The binder covers a largely hydrophobic surface on a family 4 glycosyltransferase from Clostridium. Helices and an adjoining loop present aromatic rings, leucines and prolines there, with lysines nearby. The binder is a helical miniprotein of 73 residues.

Target sequence: MKKKCIFHIPFKIDKNYAAASQLRPMKMIQAFKDIGYDVDVVSGYGKERKEKIKVIKDNIKKGVKYDFMYSESSTEPTLLTEKNHLPLFPLMDFSFMKFCKKNNIRIGLFYRDIHWKFDQYKKSVGFLKRSVAYGFYYYDLFMYNKILDVMFLPSIEMGKYIPLNYNYERMKLPSGCDYIDCGYNHNKVHNDKINILYTGGLGNLYDLELVFKIINEDENYTLTIVCRENEWKSQENKYKRYINDRIKILHLKGKELDEEAKNADVFCLLAKPSHYWEFAMPMKLFYYLSHKKPIIAVKGTIGGRFIEENKIGYTCEYELDSIKNKLNEIYENRSDLEFKFRNMNEVFEKNTWQQRAREVKEELMKSNF

Starting binder: MDFSGLPEADLRAAIGAYQFAIARVIERRGNNPELERRFASVSARIEADNGEHLPQYAQELFDILDDLMDKED

Structure prediction before any mutation:
């Protein structure tokens, strides 16, 4: 019989909302399966979770062995994830975790985000609603101190903003890479140019204006932007004056995006930095790493430090001259680009979703010896 | 667990949230005299105290919820 583990989230996955908070749970579930686990999943609204929790408790009482529990937090407080945001099951999830702990099942939780401690949240949520949410956000943090063996974080830097002392282990567990068909398209347009690709959002957190401006003025580069059509429509007035025959906007996903990425020489992580990017490790960085091609990013961001530490690309300041100079450096060395980053495959293998699952297993199984 | 480091507004939010959660448990489970006495006692002290001991009240309410979770098993 396969070894078993428990995967827990206190919310329903919204399949119509393509965001990191919806994608990561599915990737981690599959990653645990890929490393050999039979995974019992607790997810959905409270009624659905209650039914699955009963089954797992009955299994444990019958002597079924679960190696560990891996949980992920919601962006909402644990008790407020019902459709109506009322705490209809106020004891359920943490009582289940306590039951598992009493049965010698170690518990790790990925704490997704500390956004509620920042001004953007305070400005976007009314005082009364915010006050209610704060009480339940703190409830989560205090319960974690009673229950968790390990808190996994997207970055260690995020842990500095969690407002309570803690008695559990903390460990980074960023997003992972996928195994994809990658490489170079031999029939690339602009063979002598450096092809730059950016995929993702274009909203306020992802301001690329300097990149568009620079590429508009420099015939040595192409820029491909792959984004959602509705985001482009909302932002196109800002960028359209820079569009020329070397800058193209596409609305691709899945295999079509993967095929377009084969045309890229360098991936772009050059969005205007903010305080949030000091600790928010972007999922797109790991999509880029899955293609095993260099990444250009902003110094001082958490993504920029990852690129520097692993030597998988370039960093610069978010300034016109700094970006221009870095791009010129890349162009001057374009003949060596494919071979310059010799450790890329090794860095990829250390950063797969399967590797994230192995790291969780290793950390949570330590006390079983 | 120490609530004493939290701002007054956060303590009041915690107290309100935990009172609501405990009330929900009482509604669902029916008569539990020990729970009801314990909850009534802290709630009366909160009303009478005019905000002087908020961290202690938040901790007491949290402990009630924590104890209830142990009994669920």
């Amino acid at each position: 019989m396969k070894k078993k583990c428990i995967f827990h989230i206190p919310f329903k996955i919204d399949k119509n909302y393509a965001a990191a908070s919806q994608l990561r749970p599915m990737k981690m579930i599959q990653a645990f399966k890929d490393i050999g686990y039979d995974v019992d999943v607790v997810s959905g609204y409270g009624k659905e979770r209650k039914e699955k929790i009963k089954v797992i408790k009955d299994n444990i009482k019958k002597g079924v062995k679960y190696d560990f529990m891996y949980s992920e937090s919601s962006t909402e407080p644990t008790l407020l994830t019902e459709k109506n945001h009322l705490p209809l099951f106020p004891l359920m999830d943490f009582s289940f975790m306590k039951f598992c702990k009493k049965n010698n099942i170690r518990i790790g939780l990925f704490y997704r985000d500390i956004h509620w401690k920042f001004d953007q949240y305070k400005k976007s949520v009314g005082f009364l609603k915010r006050s209610v949410a704060y009480g339940f956000y703190y409830y989560d943090l205090f319960m974690y101190n009673k229950i968790l063996d390990v808190m996994f974080l997207p970055s260690i830097e995020m842990g500095k903003y969690i407002p309570l002392n803690y008695n559990y282990e903390r460990m980074k567990l960023p997003s992972g890479c996928d195994y994809i068909d990658c490489g170079y398209n031999h029939n690339k347009v602009h063979n002598d140019k450096i092809n730059i690709l950016y995929t993702g959002g274009l909203g306020n957190l992802y301001d690329l204006e300097l990149v568009f401006k620079i590429i508009n003025e420099d015939e040595n580069y192409t820029l491909t932007i792959v984004c959602r059509e509705n985001e482009w429509k909302s932002q196109e007035n800002k960028y359209k004056r820079y569009i020329n025959d070397r800058i193209k906007i596409l609305h691709l996903k899945g295999k079509e995006l993967d095929e377009e990425a084969k045309n890229a020489d360098v991936f772009c992580l050059l969005a205007k930095p903010s305080h949030y990017w000091e600790f928010a490790m972007p999922m797109k960085l790991f999509y880029y790493l899955s293609h095993k091609k260099p990444i250009i990013a902003v110094k001082g961001t958490i993504g920029g430090r990852f690129i520097e530490e692993n030597k998988i690309g370039y960093t610069c300041e978010y300034e016109l001259d700094s970006i221009k100079n870095k791009l010129n450096e890349i162009y001057e060395n374009r003949s060596d680009l494919e071979f310059k980053f010799r450790n890329m495959n090794e860095v990829f293998e250390k950063n797969t979703w399967q590797q994230r699952a192995r790291e969780v297993k290793e950390e949570l199984m330590k006390s079983n010896f | 667990m120490d609530f004493s480091g939290l701002p007054e507004a956060d303590l009041r939010a915690a107290i309100g949230a935990y009172q609501f959660a405990i009330a929900r448990v009482i509604e669902r489970r029916g008569n539990n005299p020990e729970l009801e006495r314990r909850f009534a006692s802290v709630s009366a002290r909160i009303e009478a105290d005019n905000g002087e001991h908020l961290p202690q009240y938040a901790q007491e309410l949290f402990d009630i919820l924590d104890d209830l979770m142990d009994k669920e098993d």

All structures and binding outcomes here are computed predictions, not laboratory measurements. Each mutant is made from the baseline, the best binder so far, and compared with it. Substitutions are always in the binder.

## Mutant 1: A17L

A17, in helix 1, lies against target G135 and F136. A17L renders the binder far less potent in predicted binding, and alanine stays. The mutant cannot be placed reliably on the target. Since glycine has no side chain, the helices probably approach closely here, leaving room for a methyl group but not for leucine.

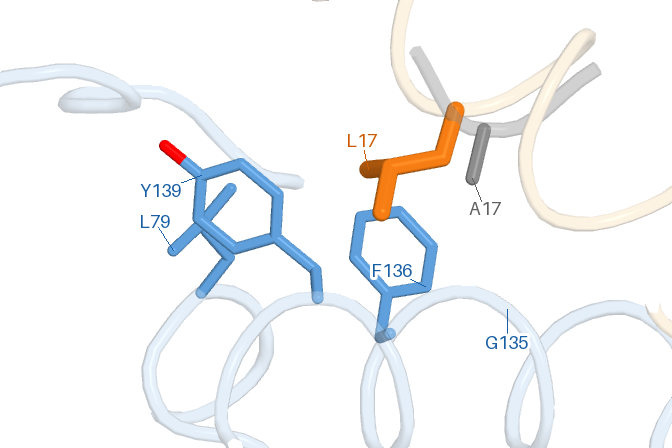
A17L with target L79, G135, F136 and Y139; in close-ups the old side chain is gray, the new one orange and target residues blue. Each close-up shows one of several predicted models, with close polar atoms joined by dashes; the description keeps to bonds found in a majority of the models.

## Mutant 2: L68Q

L68, in helix 3, touches target L91. L68Q is a predicted improvement and becomes the baseline. Glutamine still meets L91, while binder F20 gains contact with target L86, and binder A21 with target F136. A polar amide may suit a partly exposed position, or helix 1 may settle more favorably; the local contact alone does not explain the gain.

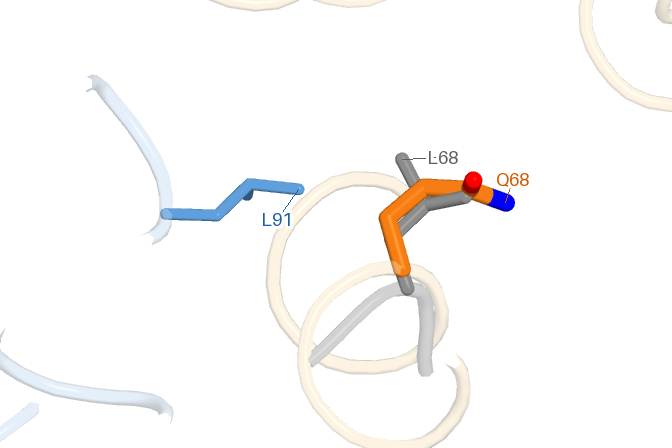
L68Q beside target L91.

## Mutant 3: A21E

A21, in helix 1, rests on target F136. The computed binding outcome for A21E is a large loss, and the baseline stands. Glutamate reaches target L79, F136 and Y139, while binder F20 leaves target L86 and binder M69 loses its backbone hydrogen bond to target S95. The likely cost is burying a carboxylate among hydrophobic groups without a compensating charge.

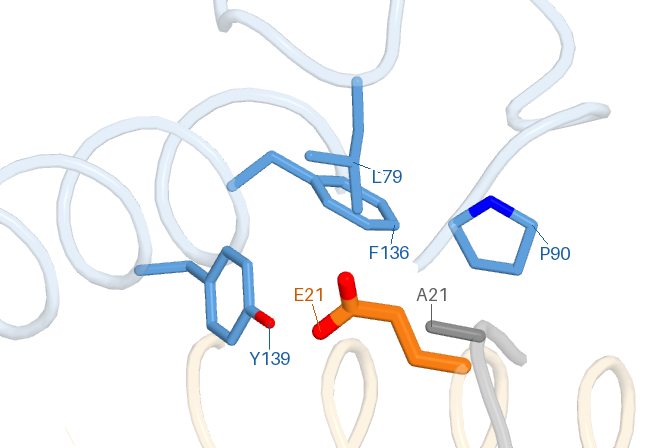
A21E among target L79, P90, F136 and Y139.

## Mutant 4: V25I

V25, in helix 1, contacts target P90 and L91. V25I shows a loss in modelled affinity and is set aside. Isoleucine keeps both partners, but backbone hydrogen bonds from binder D66 and M69 to target K98 and S95, respectively, disappear. The extra carbon may shift the binder enough to disturb helix 3.

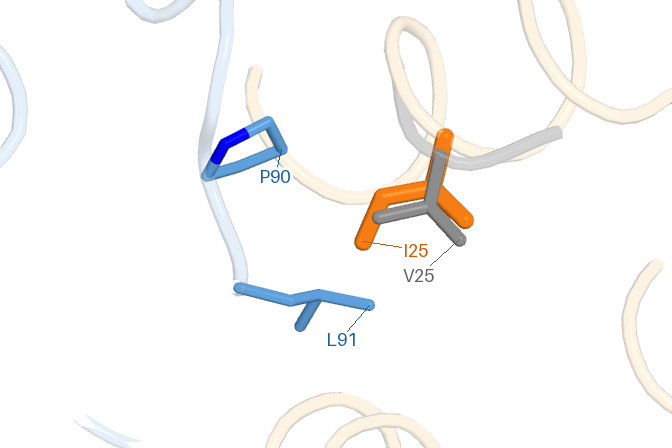
V25I with target P90 and L91.

## Mutant 5: R24I/D73L

R24, in helix 1, lies on target L88 and P90, and the binder's terminal D73 makes a backbone hydrogen bond to target K57. Against the baseline, R24I/D73L likely wins on predicted binding, and both substitutions are carried forward.

I24 adds target P87 to the existing loop contacts, and L73 lies against target K98 and F99, although binder E72 parts from target S95. Each substitution replaces a charge with hydrocarbon that plausibly suits its neighbors, but their contributions cannot be separated.

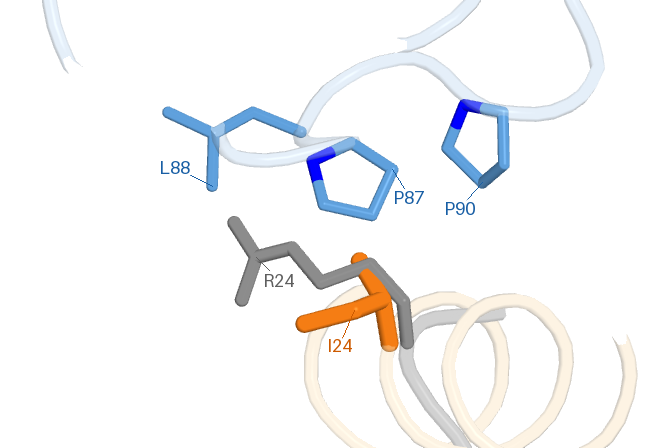
R24I with target P87, L88 and P90.

## Mutant 6: A14L

A14, in helix 1, only grazes target G135. Modelling A14L suggests better binding, and this mutant becomes the baseline. Leucine reaches target Y138, Y139 and F142, and binder E72 gains a backbone hydrogen bond to target K57. Binder Y18 loses its hydrogen bonds to the target backbone, and binder F20 its contact with target L86. Covering the aromatic cluster apparently outweighs these losses.

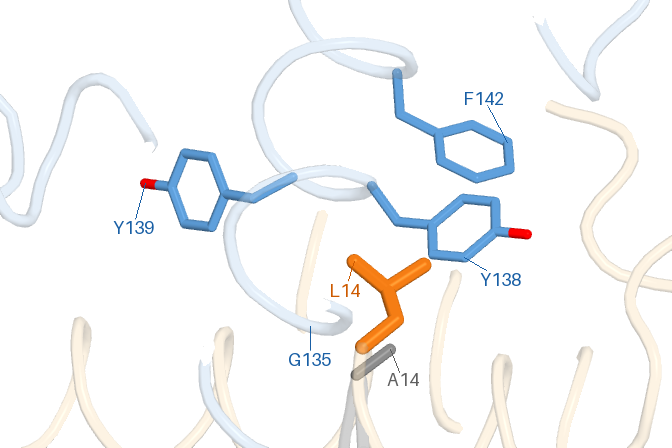
A14L with target G135, Y138, Y139 and F142.

## Mutant 7: M1W/A13S

M1, in the binder's opening loop, touches target F142, N145 and K146, while A13 in helix 1 brushes target S131 and G135. M1W/A13S leaves predicted potency about the same, and neither substitution is kept.

Tryptophan retains methionine's partners. Serine hydrogen-bonds to the backbone of target S131 and touches Y134, and binder F62 gains target F142. The added contacts may only repay the cost of displacing water, or the substitutions may offset each other.

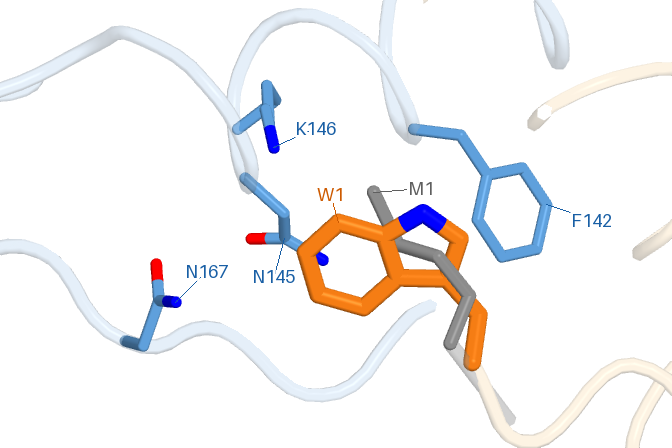
M1W with target F142, N145, K146 and N167.

## Mutant 8: F3Y/Q68E

F3, in the opening loop, meets target F142, and Q68 in helix 3 meets target L91. F3Y/Q68E brings essentially no predicted change, so the baseline stands. Tyrosine preserves the ring contact, whereas glutamate hardly reaches L91. Binder D10 gains a salt bridge to target K117, and binder L65 touches target M143. Unless opposing effects cancel, position 3 seems to accept another aromatic ring and position 68 another polar group.

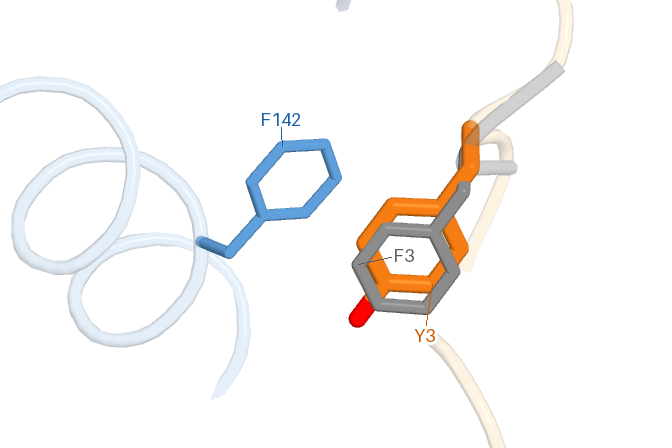
F3Y beside target F142.

## Mutant 9: L6R/A13K

L6, in the opening loop, sits against target Y138 and F142; binder A13 lies just within reach of target S131 and G135. The predicted outcome for L6R/A13K is a large loss, and the pair is dropped. No dependable bound arrangement emerges. Arginine may spoil a hydrophobic contact, lysine may crowd the target helix, or both.

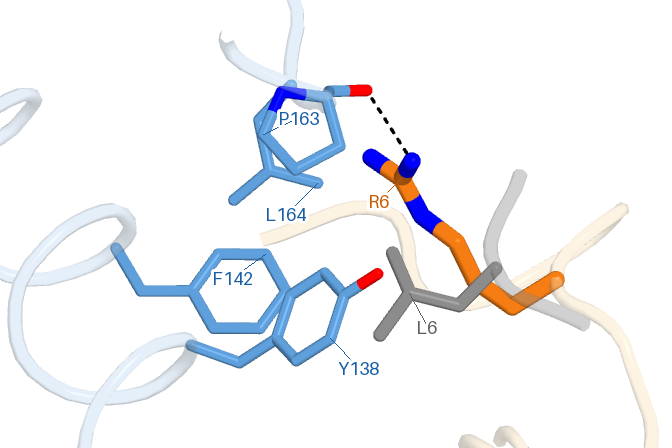
L6R with target Y138, F142, P163 and L164.

## Mutant 10: F20W

F20, in helix 1, spans target P87 and F136. F20W shows little change in computed affinity, and phenylalanine stays. Tryptophan keeps both contacts and adds target L86. There seems to be room for a larger ring, but no clear reward for filling it.

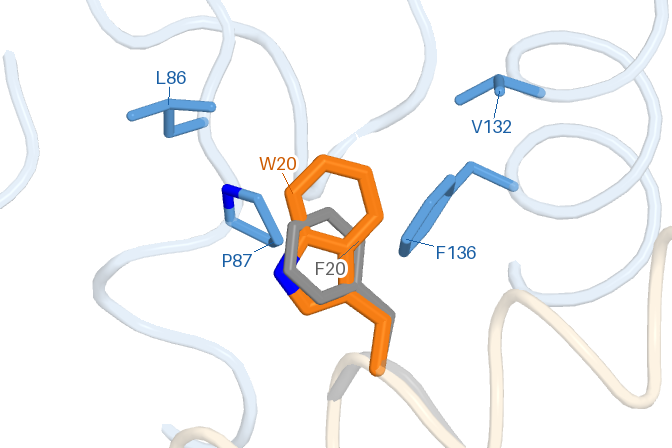
F20W with target L86, P87, V132 and F136.

## Mutant 11: L65P

L65, in helix 3, leans on target Y139. Against the baseline, L65P is expected to lose heavily on binding and is discarded. Its position on the target is uncertain. Proline lacks the amide hydrogen needed for helical hydrogen bonding, so it probably distorts helix 3 as well as removing the leucine contact.

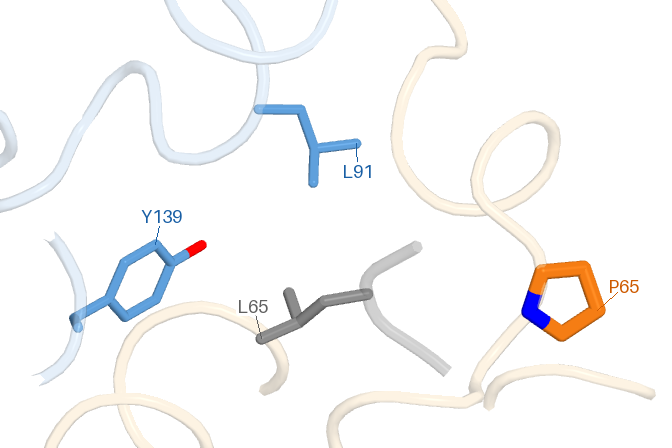
L65P laid onto the baseline's pose, with target L91 and Y139.

## Mutant 12: L6S

Binder L6, which contacts target Y138 and F142, now changes alone. Modelling L6S suggests poorer binding, and leucine is retained. Serine finds no lasting partner. Binder M1 loses target N145 and K146, and binder V25 loses target P90, although binder L65 gains target M143. Leucine probably holds the opening loop against the aromatic cluster, a reading that also fits L6R/A13K.

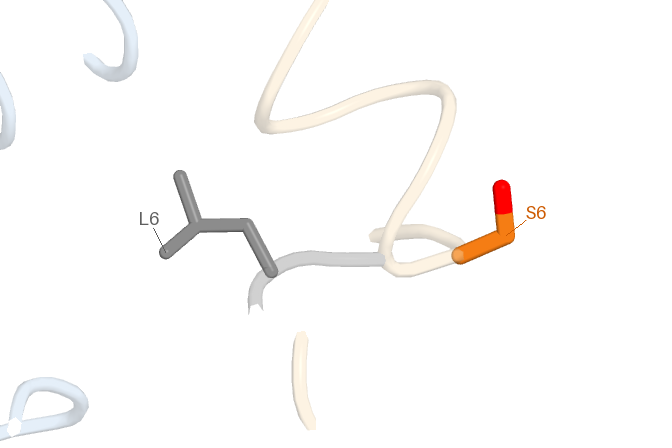
L6S with the old binder laid onto the new pose, where no target residue is near enough to be drawn.

## Mutant 13: L14K

L14, in helix 1, covers target Y138, Y139 and F142. L14K renders the binder far less potent in the prediction and is not kept. No trustworthy model of the complex results. Since leucine outperforms both alanine and lysine, the site appears to favor nonpolar bulk, and burying lysine's charge is probably costly.

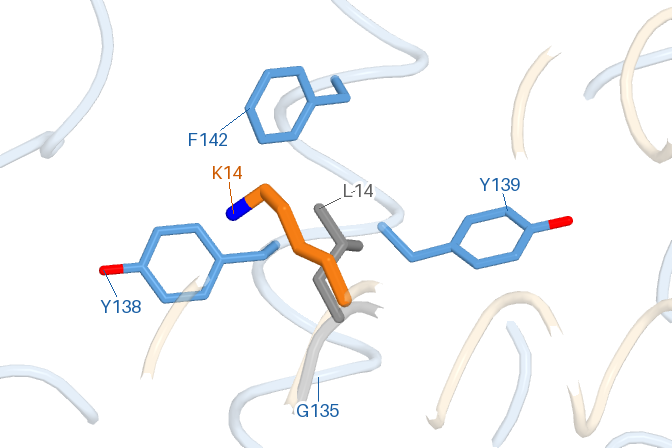
L14K laid onto the baseline's pose, with target G135, Y138, Y139 and F142.

## Mutant 14: F3I

The ring of binder F3 rests on target F142. F3I is a large predicted regression, and the baseline stands. Isoleucine leaves F142 and only skims target L164. Binder M1, L6 and L14 lose target K146, F142 and Y139, respectively, though binder F62 gains F142. Given the apparent tolerance for tyrosine, a flat ring seems to seat this loop in a way that a branched aliphatic group cannot.

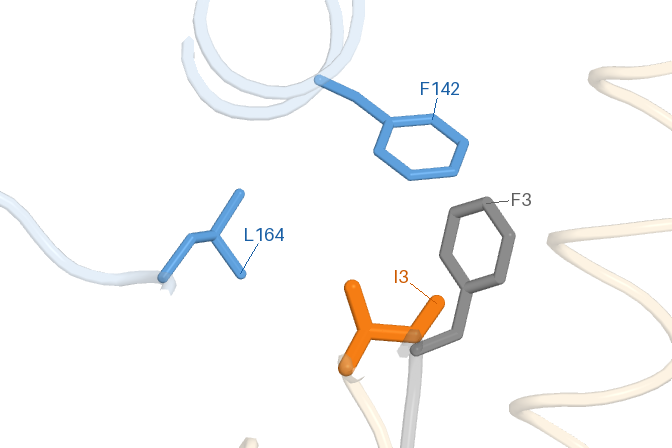
F3I with target F142 and L164.

## The resulting design

The best design is mutant 6, which carries A14L/R24I/L68Q/D73L. It is predicted to bind far better than the start, and its interface is modelled with confidence.

Final binder: MDFSGLPEADLRALIGAYQFAIAIVIERRGNNPELERRFASVSARIEADNGEHLPQYAQELFDILDDQMDKEL

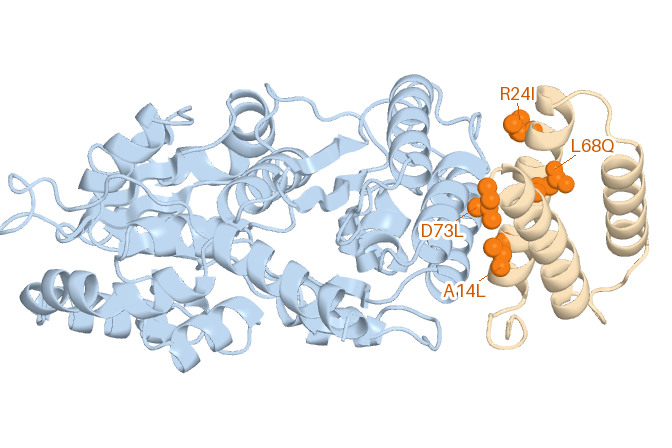
The final complex, with the target pale blue, the binder pale orange and side chains that differ from the start as orange spheres.

## What the target favors

The predictions favor hydrophobic cover for target Y138, Y139 and F142, supplied by an aromatic ring at binder position 3 and leucines at 6, 14 and 65. Where helix 1 passes target G135, F136 and Y139, they favor alanine at binder positions 17 and 21, with either phenylalanine or tryptophan at 20.

Along the target's P87 to L91 stretch, valine is preferred to isoleucine at binder position 25, and glutamine to leucine at 68. Isoleucine at 24 and leucine at 73 are supported only as a pair. In the final model, binder M69 lies among target L91, F94 and M143, and binder D66 and D70 form salt bridges with target K98, though no mutant tests these positions.

The predictions argue against added bulk at binder positions 17 and 25, glutamate at 21, lysine at 14, a polar residue at 6, loss of the ring at 3, and proline at 65 within helix 3. They favor nonpolar side chains matched in size and shape to each hydrophobic site, with charges kept where they can reach water or an opposite charge.